Side-chain swaps in a minibinder against a phage tail assembly chaperone

A tryptophan on a loop is the landmark of this site on a phage tail assembly chaperone from Paracoccaceae. Beside it runs a helix bearing both hydrophobic and charged side chains. All structures and effects described here were computed, not measured.

Target: MFNVVTIPKFTRTVKVQVPDGDSHVEQSFKANFQVLSDDKSEGLNWSDIDGIKAFLREAMISADELVDEKNEPVAFSDEIREGLLSLPYVRVALLKTYTLAQVQESVGN

Starting binder: GLKLKFLNLSEEQLKKIAEFFARMFYPAFKEMGPSLDEVVEYFYNNFKNGIKEELKKELEEIGKEDGREELVEVFLDIFDELEEEQ

The 86-residue binder met the target mainly through its first and fourth helices. Each trial was compared with the parent sequence, meaning the best design up to that point. Swaps always refer to binder residues.

Trial 1. D66L replaced an aspartate in the third helix that grazed target Ser47. The variant came out behind in the prediction. It had no reliable docked arrangement, and so marginal a contact does not explain the loss.

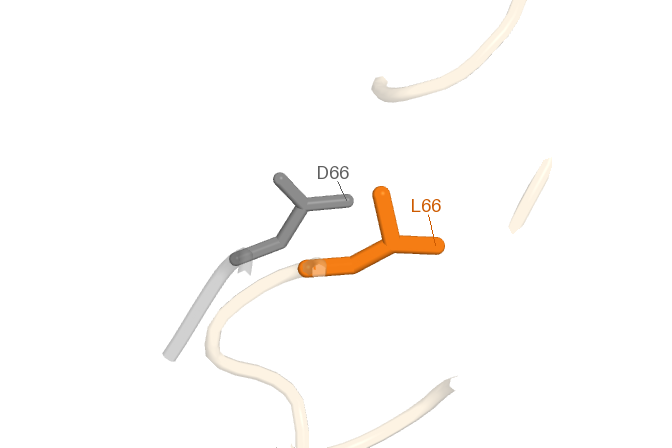
D66L, with no target residue near enough to draw; close-ups show the old side chain in gray, the new in orange and target residues in blue. The close-ups each come from a single predicted structure, whose polar contacts are dashed; the description keeps to bonds found in a majority of the models.

Trial 2. I17T and R23Y altered the first helix, where Ile17 lay against target Val103 and Arg23 formed a salt bridge with target Asp38. Binding was predicted to be weaker. The binder could not be placed with confidence; losing either hydrophobic surface or the charge pair may have mattered.

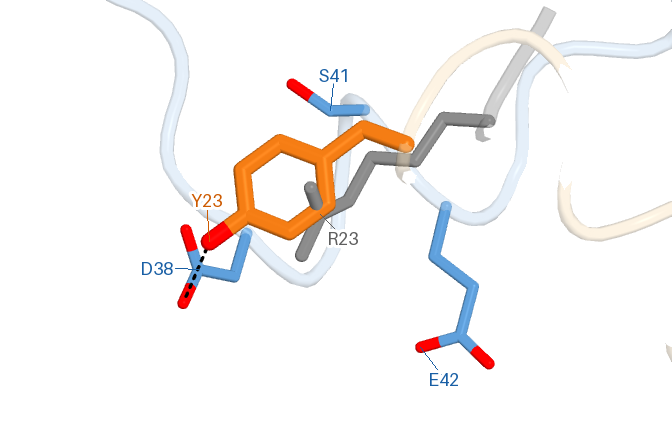
R23Y with target Asp38, Ser41 and Glu42.

Trial 3. R23F and R68F exchanged the arginine paired with target Asp38 and another, in the fourth helix, that touched target Ser47. The pair was predicted to destabilize the complex. Docking became uncertain, perhaps because rigid rings suited these polar surroundings poorly.

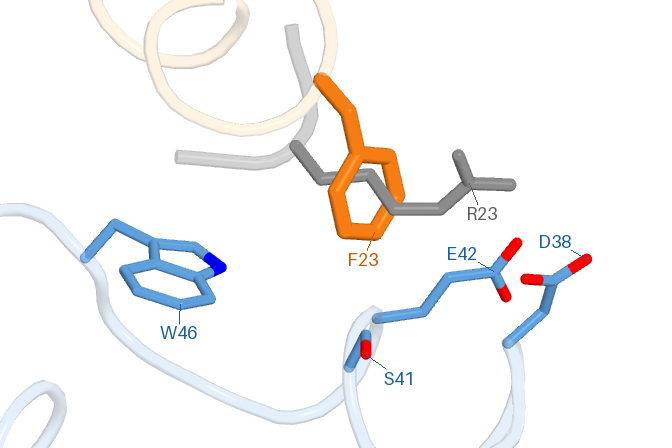
R23F with target Asp38, Ser41, Glu42 and Trp46.

Trial 4. F20L and I78E changed two central residues: Phe20 contacted target Phe55, Leu95, Tyr98 and Thr99, while Ile78 contacted target Lys96, Thr99 and Leu100. The design fell behind in the prediction. No dependable complex emerged, plausibly because a smaller side chain and a new charge both eroded hydrophobic packing.

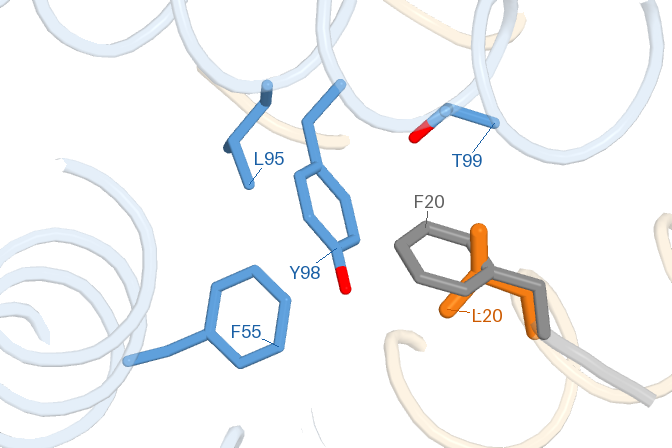
F20L with target Phe55, Leu95, Tyr98 and Thr99.

Trial 5. K16H and V74Y replaced a first-helix lysine touching target Ser106 and a fourth-helix valine nestled against target Val92, Leu95 and Lys96. This variant was predicted to bind more weakly. Its placement was unresolved, though tyrosine may have been too large for the valine's space.

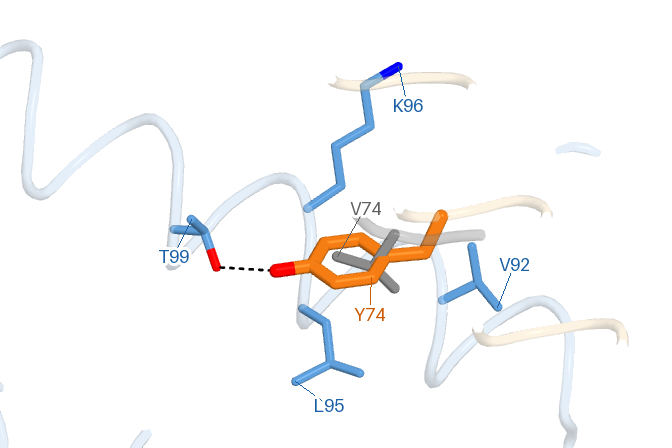
V74Y with target Val92, Leu95, Lys96 and Thr99.

Trial 6. V74W and E85L changed that same valine and a loop glutamate hydrogen-bonded to target Gln104. The prediction put the variant behind the parent sequence. Again there was no trustworthy arrangement, consistent with crowding at position 74, although the missing hydrogen bond could also have contributed.

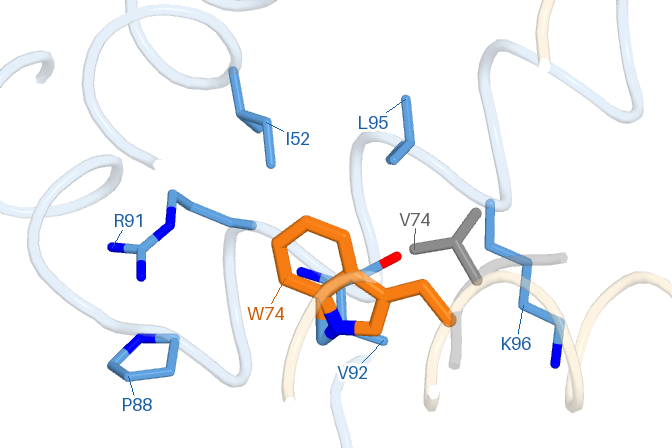
V74W with target Ile52, Pro88, Arg91, Val92, Leu95 and Lys96.

Trial 7. R23I and E73R replaced the binder's partner for target Asp38 and a fourth-helix glutamate resting on target Val92. Weaker binding was predicted. The binder found no settled position; possibly the new arginine was unwelcome near target Arg91 and Lys96, or isoleucine served position 23 poorly.

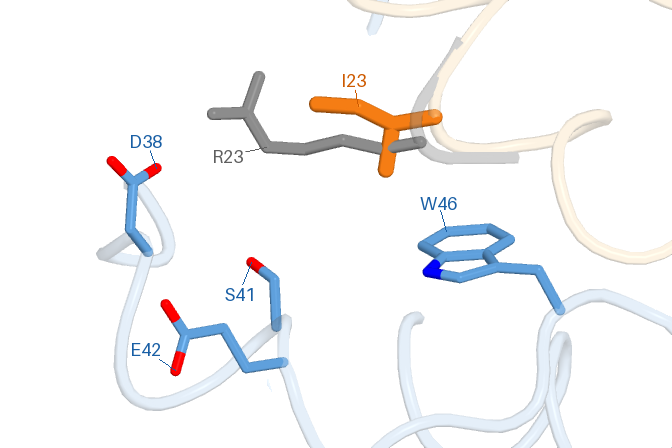
R23I with target Asp38, Ser41, Glu42 and Trp46.

Trial 8. P27S and L71Q replaced a first-helix proline that brushed target Trp46 and a fourth-helix leucine lying against target Trp46 and Ile52. The design came out far ahead in the prediction and became the parent sequence. Ser27 hydrogen-bonded to target Ser47, while Gln71 bonded to the backbone of target Trp46 and Ser47 and still touched Ile52. Binder Phe20 traded target Phe55 for Trp46 and Gln102, and binder Gln13 bonded to the backbone of target Val103. The binder's Arg23 lost its salt bridge, and its Arg68 drew back from target Ser47. Satisfying the loop's polar groups probably helped, but neither swap was tested alone.

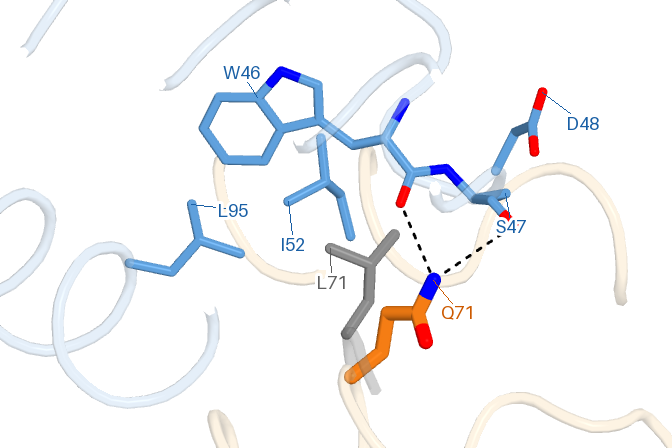
L71Q with target Trp46, Ser47, Asp48, Ile52 and Leu95.

Trial 9. Q71I and E81F replaced the loop-binding glutamine and a fourth-helix glutamate that touched target Leu100 and formed a salt bridge with target Lys96. Together they were predicted to destabilize the complex greatly. No reliable docking remained, perhaps because neither new side chain could supply the former polar bonds.

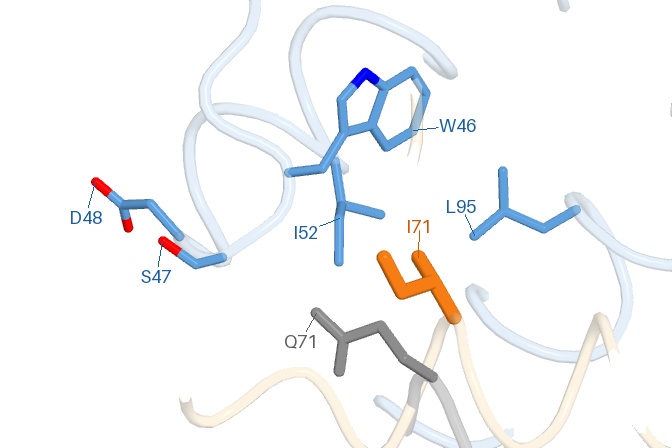
Q71I with target Trp46, Ser47, Asp48, Ile52 and Leu95.

Trial 10. E12R and E73M changed glutamates that touched target Val107 from the first helix and target Val92 from the fourth. The variant was predicted to bind much more weakly. Yet Arg12 formed a salt bridge with target Glu105, and Met73 kept the Val92 contact. These contacts do not explain the drop, and they show that a new salt bridge guarantees nothing.

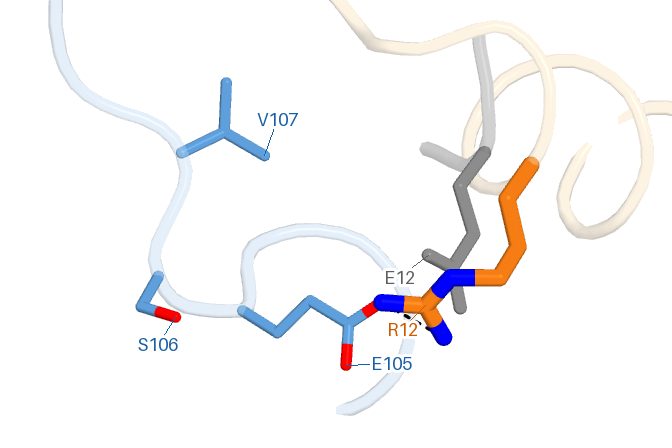
E12R with target Glu105, Ser106 and Val107.

Trial 11. K16V and E73Q replaced the lysine, by then against target Val103, and the glutamate on target Val92. Tighter binding was predicted, and both swaps joined the parent sequence. Val16 touched target Gln102 as well as Val103, while Gln73 stayed on Val92. Removing charge beside these hydrophobic target valines may have helped at either position.

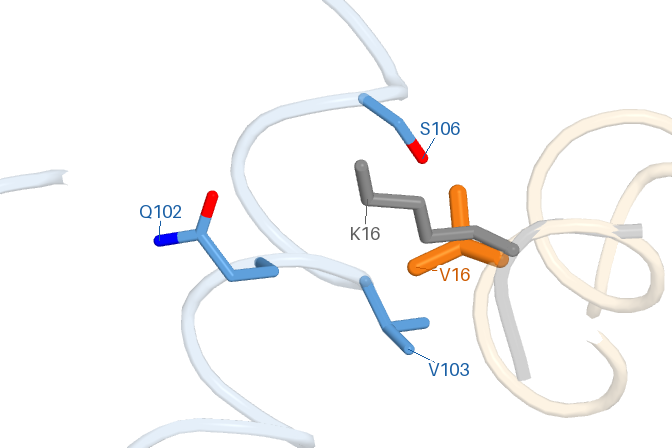
K16V with target Gln102, Val103 and Ser106.

Trial 12. E70Y and Q71H altered fourth-helix neighbors. Glu70 contacted target Ile49, Pro88 and Val92 and paired with target Arg91; Gln71 held the target loop's backbone. The design finished far behind in the prediction. Its docking was uncertain, possibly because tyrosine forfeited the salt bridge or histidine could not match glutamine's bonding geometry.

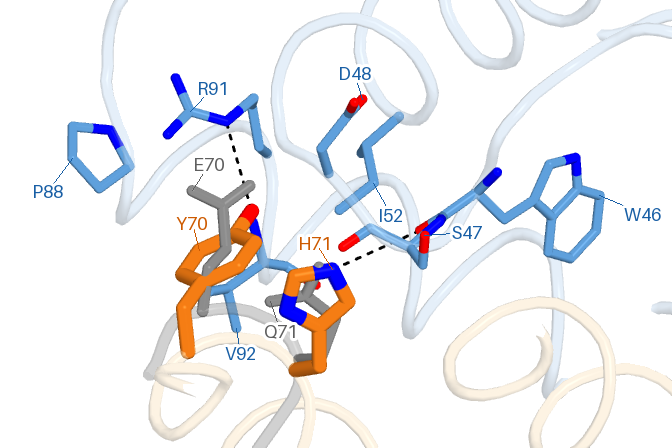
E70Y and Q71H with target Trp46, Ser47, Asp48, Ile52, Pro88, Arg91 and Val92.

Trial 13. L4F and S27L replaced a loop leucine skimming target Leu100, Val103 and Gln104 and the serine bonded to target Ser47. The swaps were predicted to destabilize the complex. Phe4 made no lasting contact. Leu27 lay against target Asn45 and Ser47, bonding to the latter through its own backbone, and binder Arg68 gained a bond to that serine's backbone. With the loop still engaged, the cause was unclear.

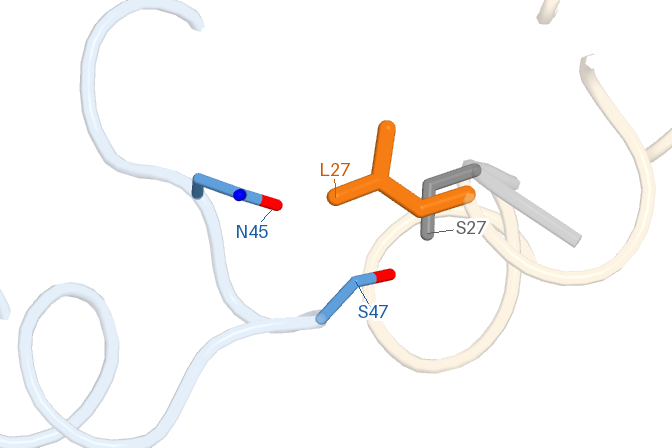
S27L with target Asn45 and Ser47.

Trial 14. M24F and R68S replaced a first-helix methionine, which rested on target Trp46 and bonded through its backbone to target Ser47, and the arginine just within reach of that serine. Much weaker binding was predicted. No convincing complex formed in the model; a stiff ring may have fitted beside the tryptophan less well than flexible methionine.

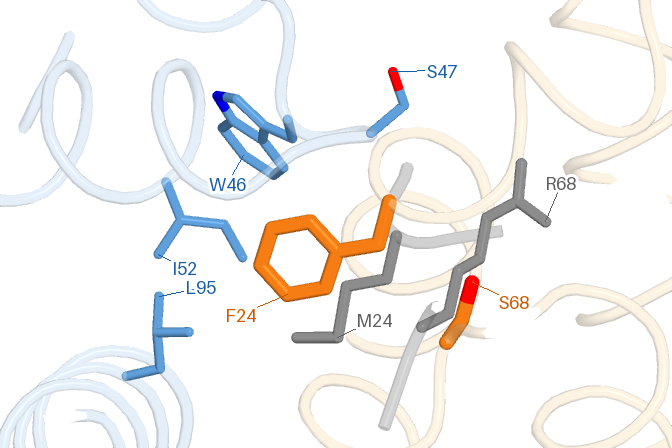
M24F and R68S with target Trp46, Ser47, Ile52 and Leu95.

Trial 15. F20N and R23K changed the phenylalanine set among target Trp46, Tyr98, Thr99 and Gln102 and the arginine touching target Ser41, Trp46 and Ser47. The variant came out behind in the prediction. Asn20 hydrogen-bonded to target Thr99 and Gln102 but lost Tyr98, while Lys23 kept target Trp46 and Ser47 but lost Ser41. The new bonds probably failed to make up for the aromatic packing.

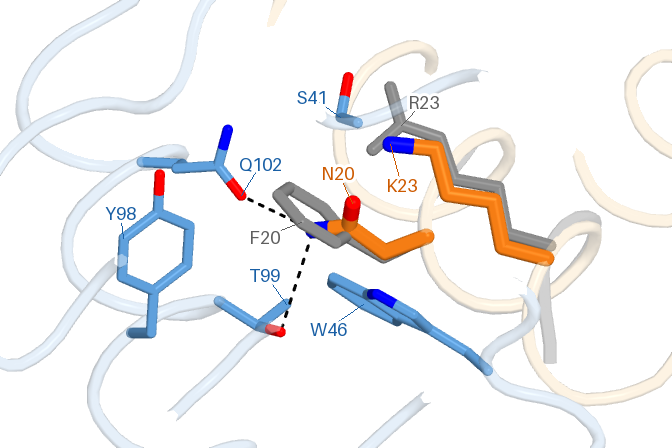
F20N and R23K with target Ser41, Trp46, Tyr98, Thr99 and Gln102.

Trial 16. R68L alone replaced the arginine with its fleeting contact to target Ser47. It was predicted to stabilize the complex and was carried forward. Leu68 settled against that serine, and binder Val74 gained contact with target Lys96, although the side chains of binder Ser27 and Gln71 lost their bonds to Ser47. A medium-sized hydrophobic side chain may simply have fitted this edge better.

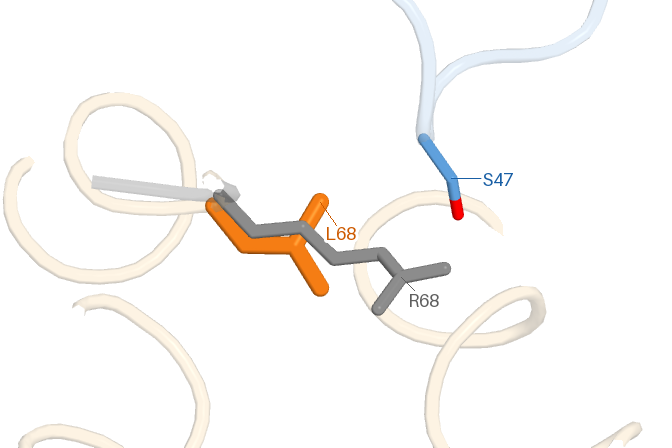
R68L with target Ser47.

Trial 17. V16Y enlarged the valine lying on target Gln102 and Val103. The design was predicted to bind more weakly. Tyr16 kept both partners, but binder Phe20 shifted from target Tyr98 and Gln102 to Leu95, which binder Met24 lost. Binder Ser27 regained its bond to target Ser47, and binder Glu70 added packing on target Arg91. The bulky ring likely disturbed its neighbors' fit.

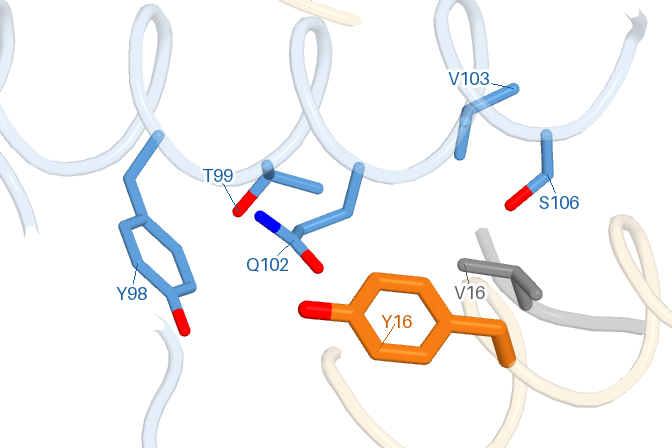
V16Y with target Tyr98, Thr99, Gln102, Val103 and Ser106.

Trial 18. E19K and R23K replaced a first-helix glutamate without a steady partner and the arginine on target Trp46 and Ser47. The pair came out ahead in the prediction and was kept. Lys19 formed a salt bridge with target Asp38, and Lys23 preserved the arginine's contacts. Binder Glu70 gained packing on target Arg91, while binder Val74 lost target Lys96. The charge reversal near an acidic residue is a plausible cause, though it was not tested alone.

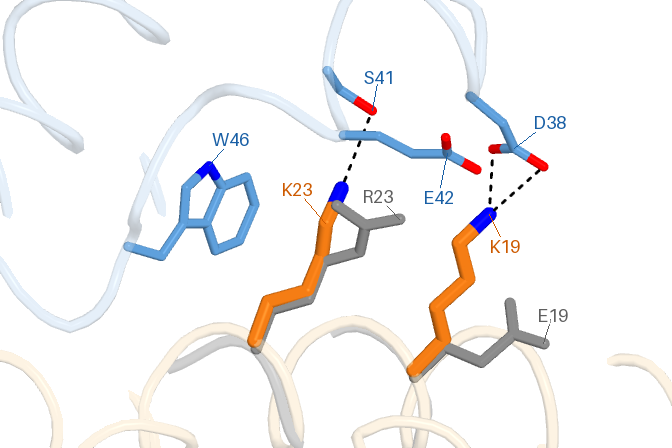
E19K and R23K with target Asp38, Ser41, Glu42 and Trp46.

The best design overall carried K16V, E19K, R23K, P27S, R68L, L71Q and E73Q. It was predicted to bind far more tightly than the starting binder, with a confidently modelled interface.

Final binder: GLKLKFLNLSEEQLKVIAKFFAKMFYSAFKEMGPSLDEVVEYFYNNFKNGIKEELKKELEEIGKEDGLEEQVQVFLDIFDELEEEQ

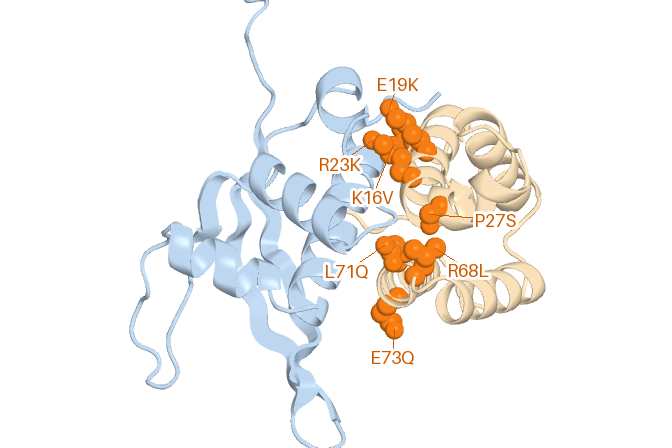
The final complex, with the target pale blue, the binder pale orange and side chains that differ from the start as orange spheres.

The predictions favor a hydrophobic center on the binder: aromatic Phe20 between target Trp46 and Tyr98, flexible Met24 on target Trp46 and Leu95, compact Val16 and Ile17 on target Val103, and Val74 and Ile78 along the target helix from Val92 to Leu100. At the target's Trp46–Ser47 loop, they favor hydrogen bonds from binder Gln71 and the first helix's backbone, with small Ser27 and aliphatic Leu68 alongside. Around the rim, they favor neutral Gln73 and complementary charges, with binder Lys19, Glu70 and Glu81 facing target Asp38, Arg91 and Lys96, respectively.

They argue against rings at binder positions 16, 24 and 74, shrinking Phe20, placing charge at position 78 and giving up the polar bonds of Glu70, Gln71 or Glu81. Of these warnings, only the one against tyrosine at position 16 rests on a single swap; the others are inferred from pairs.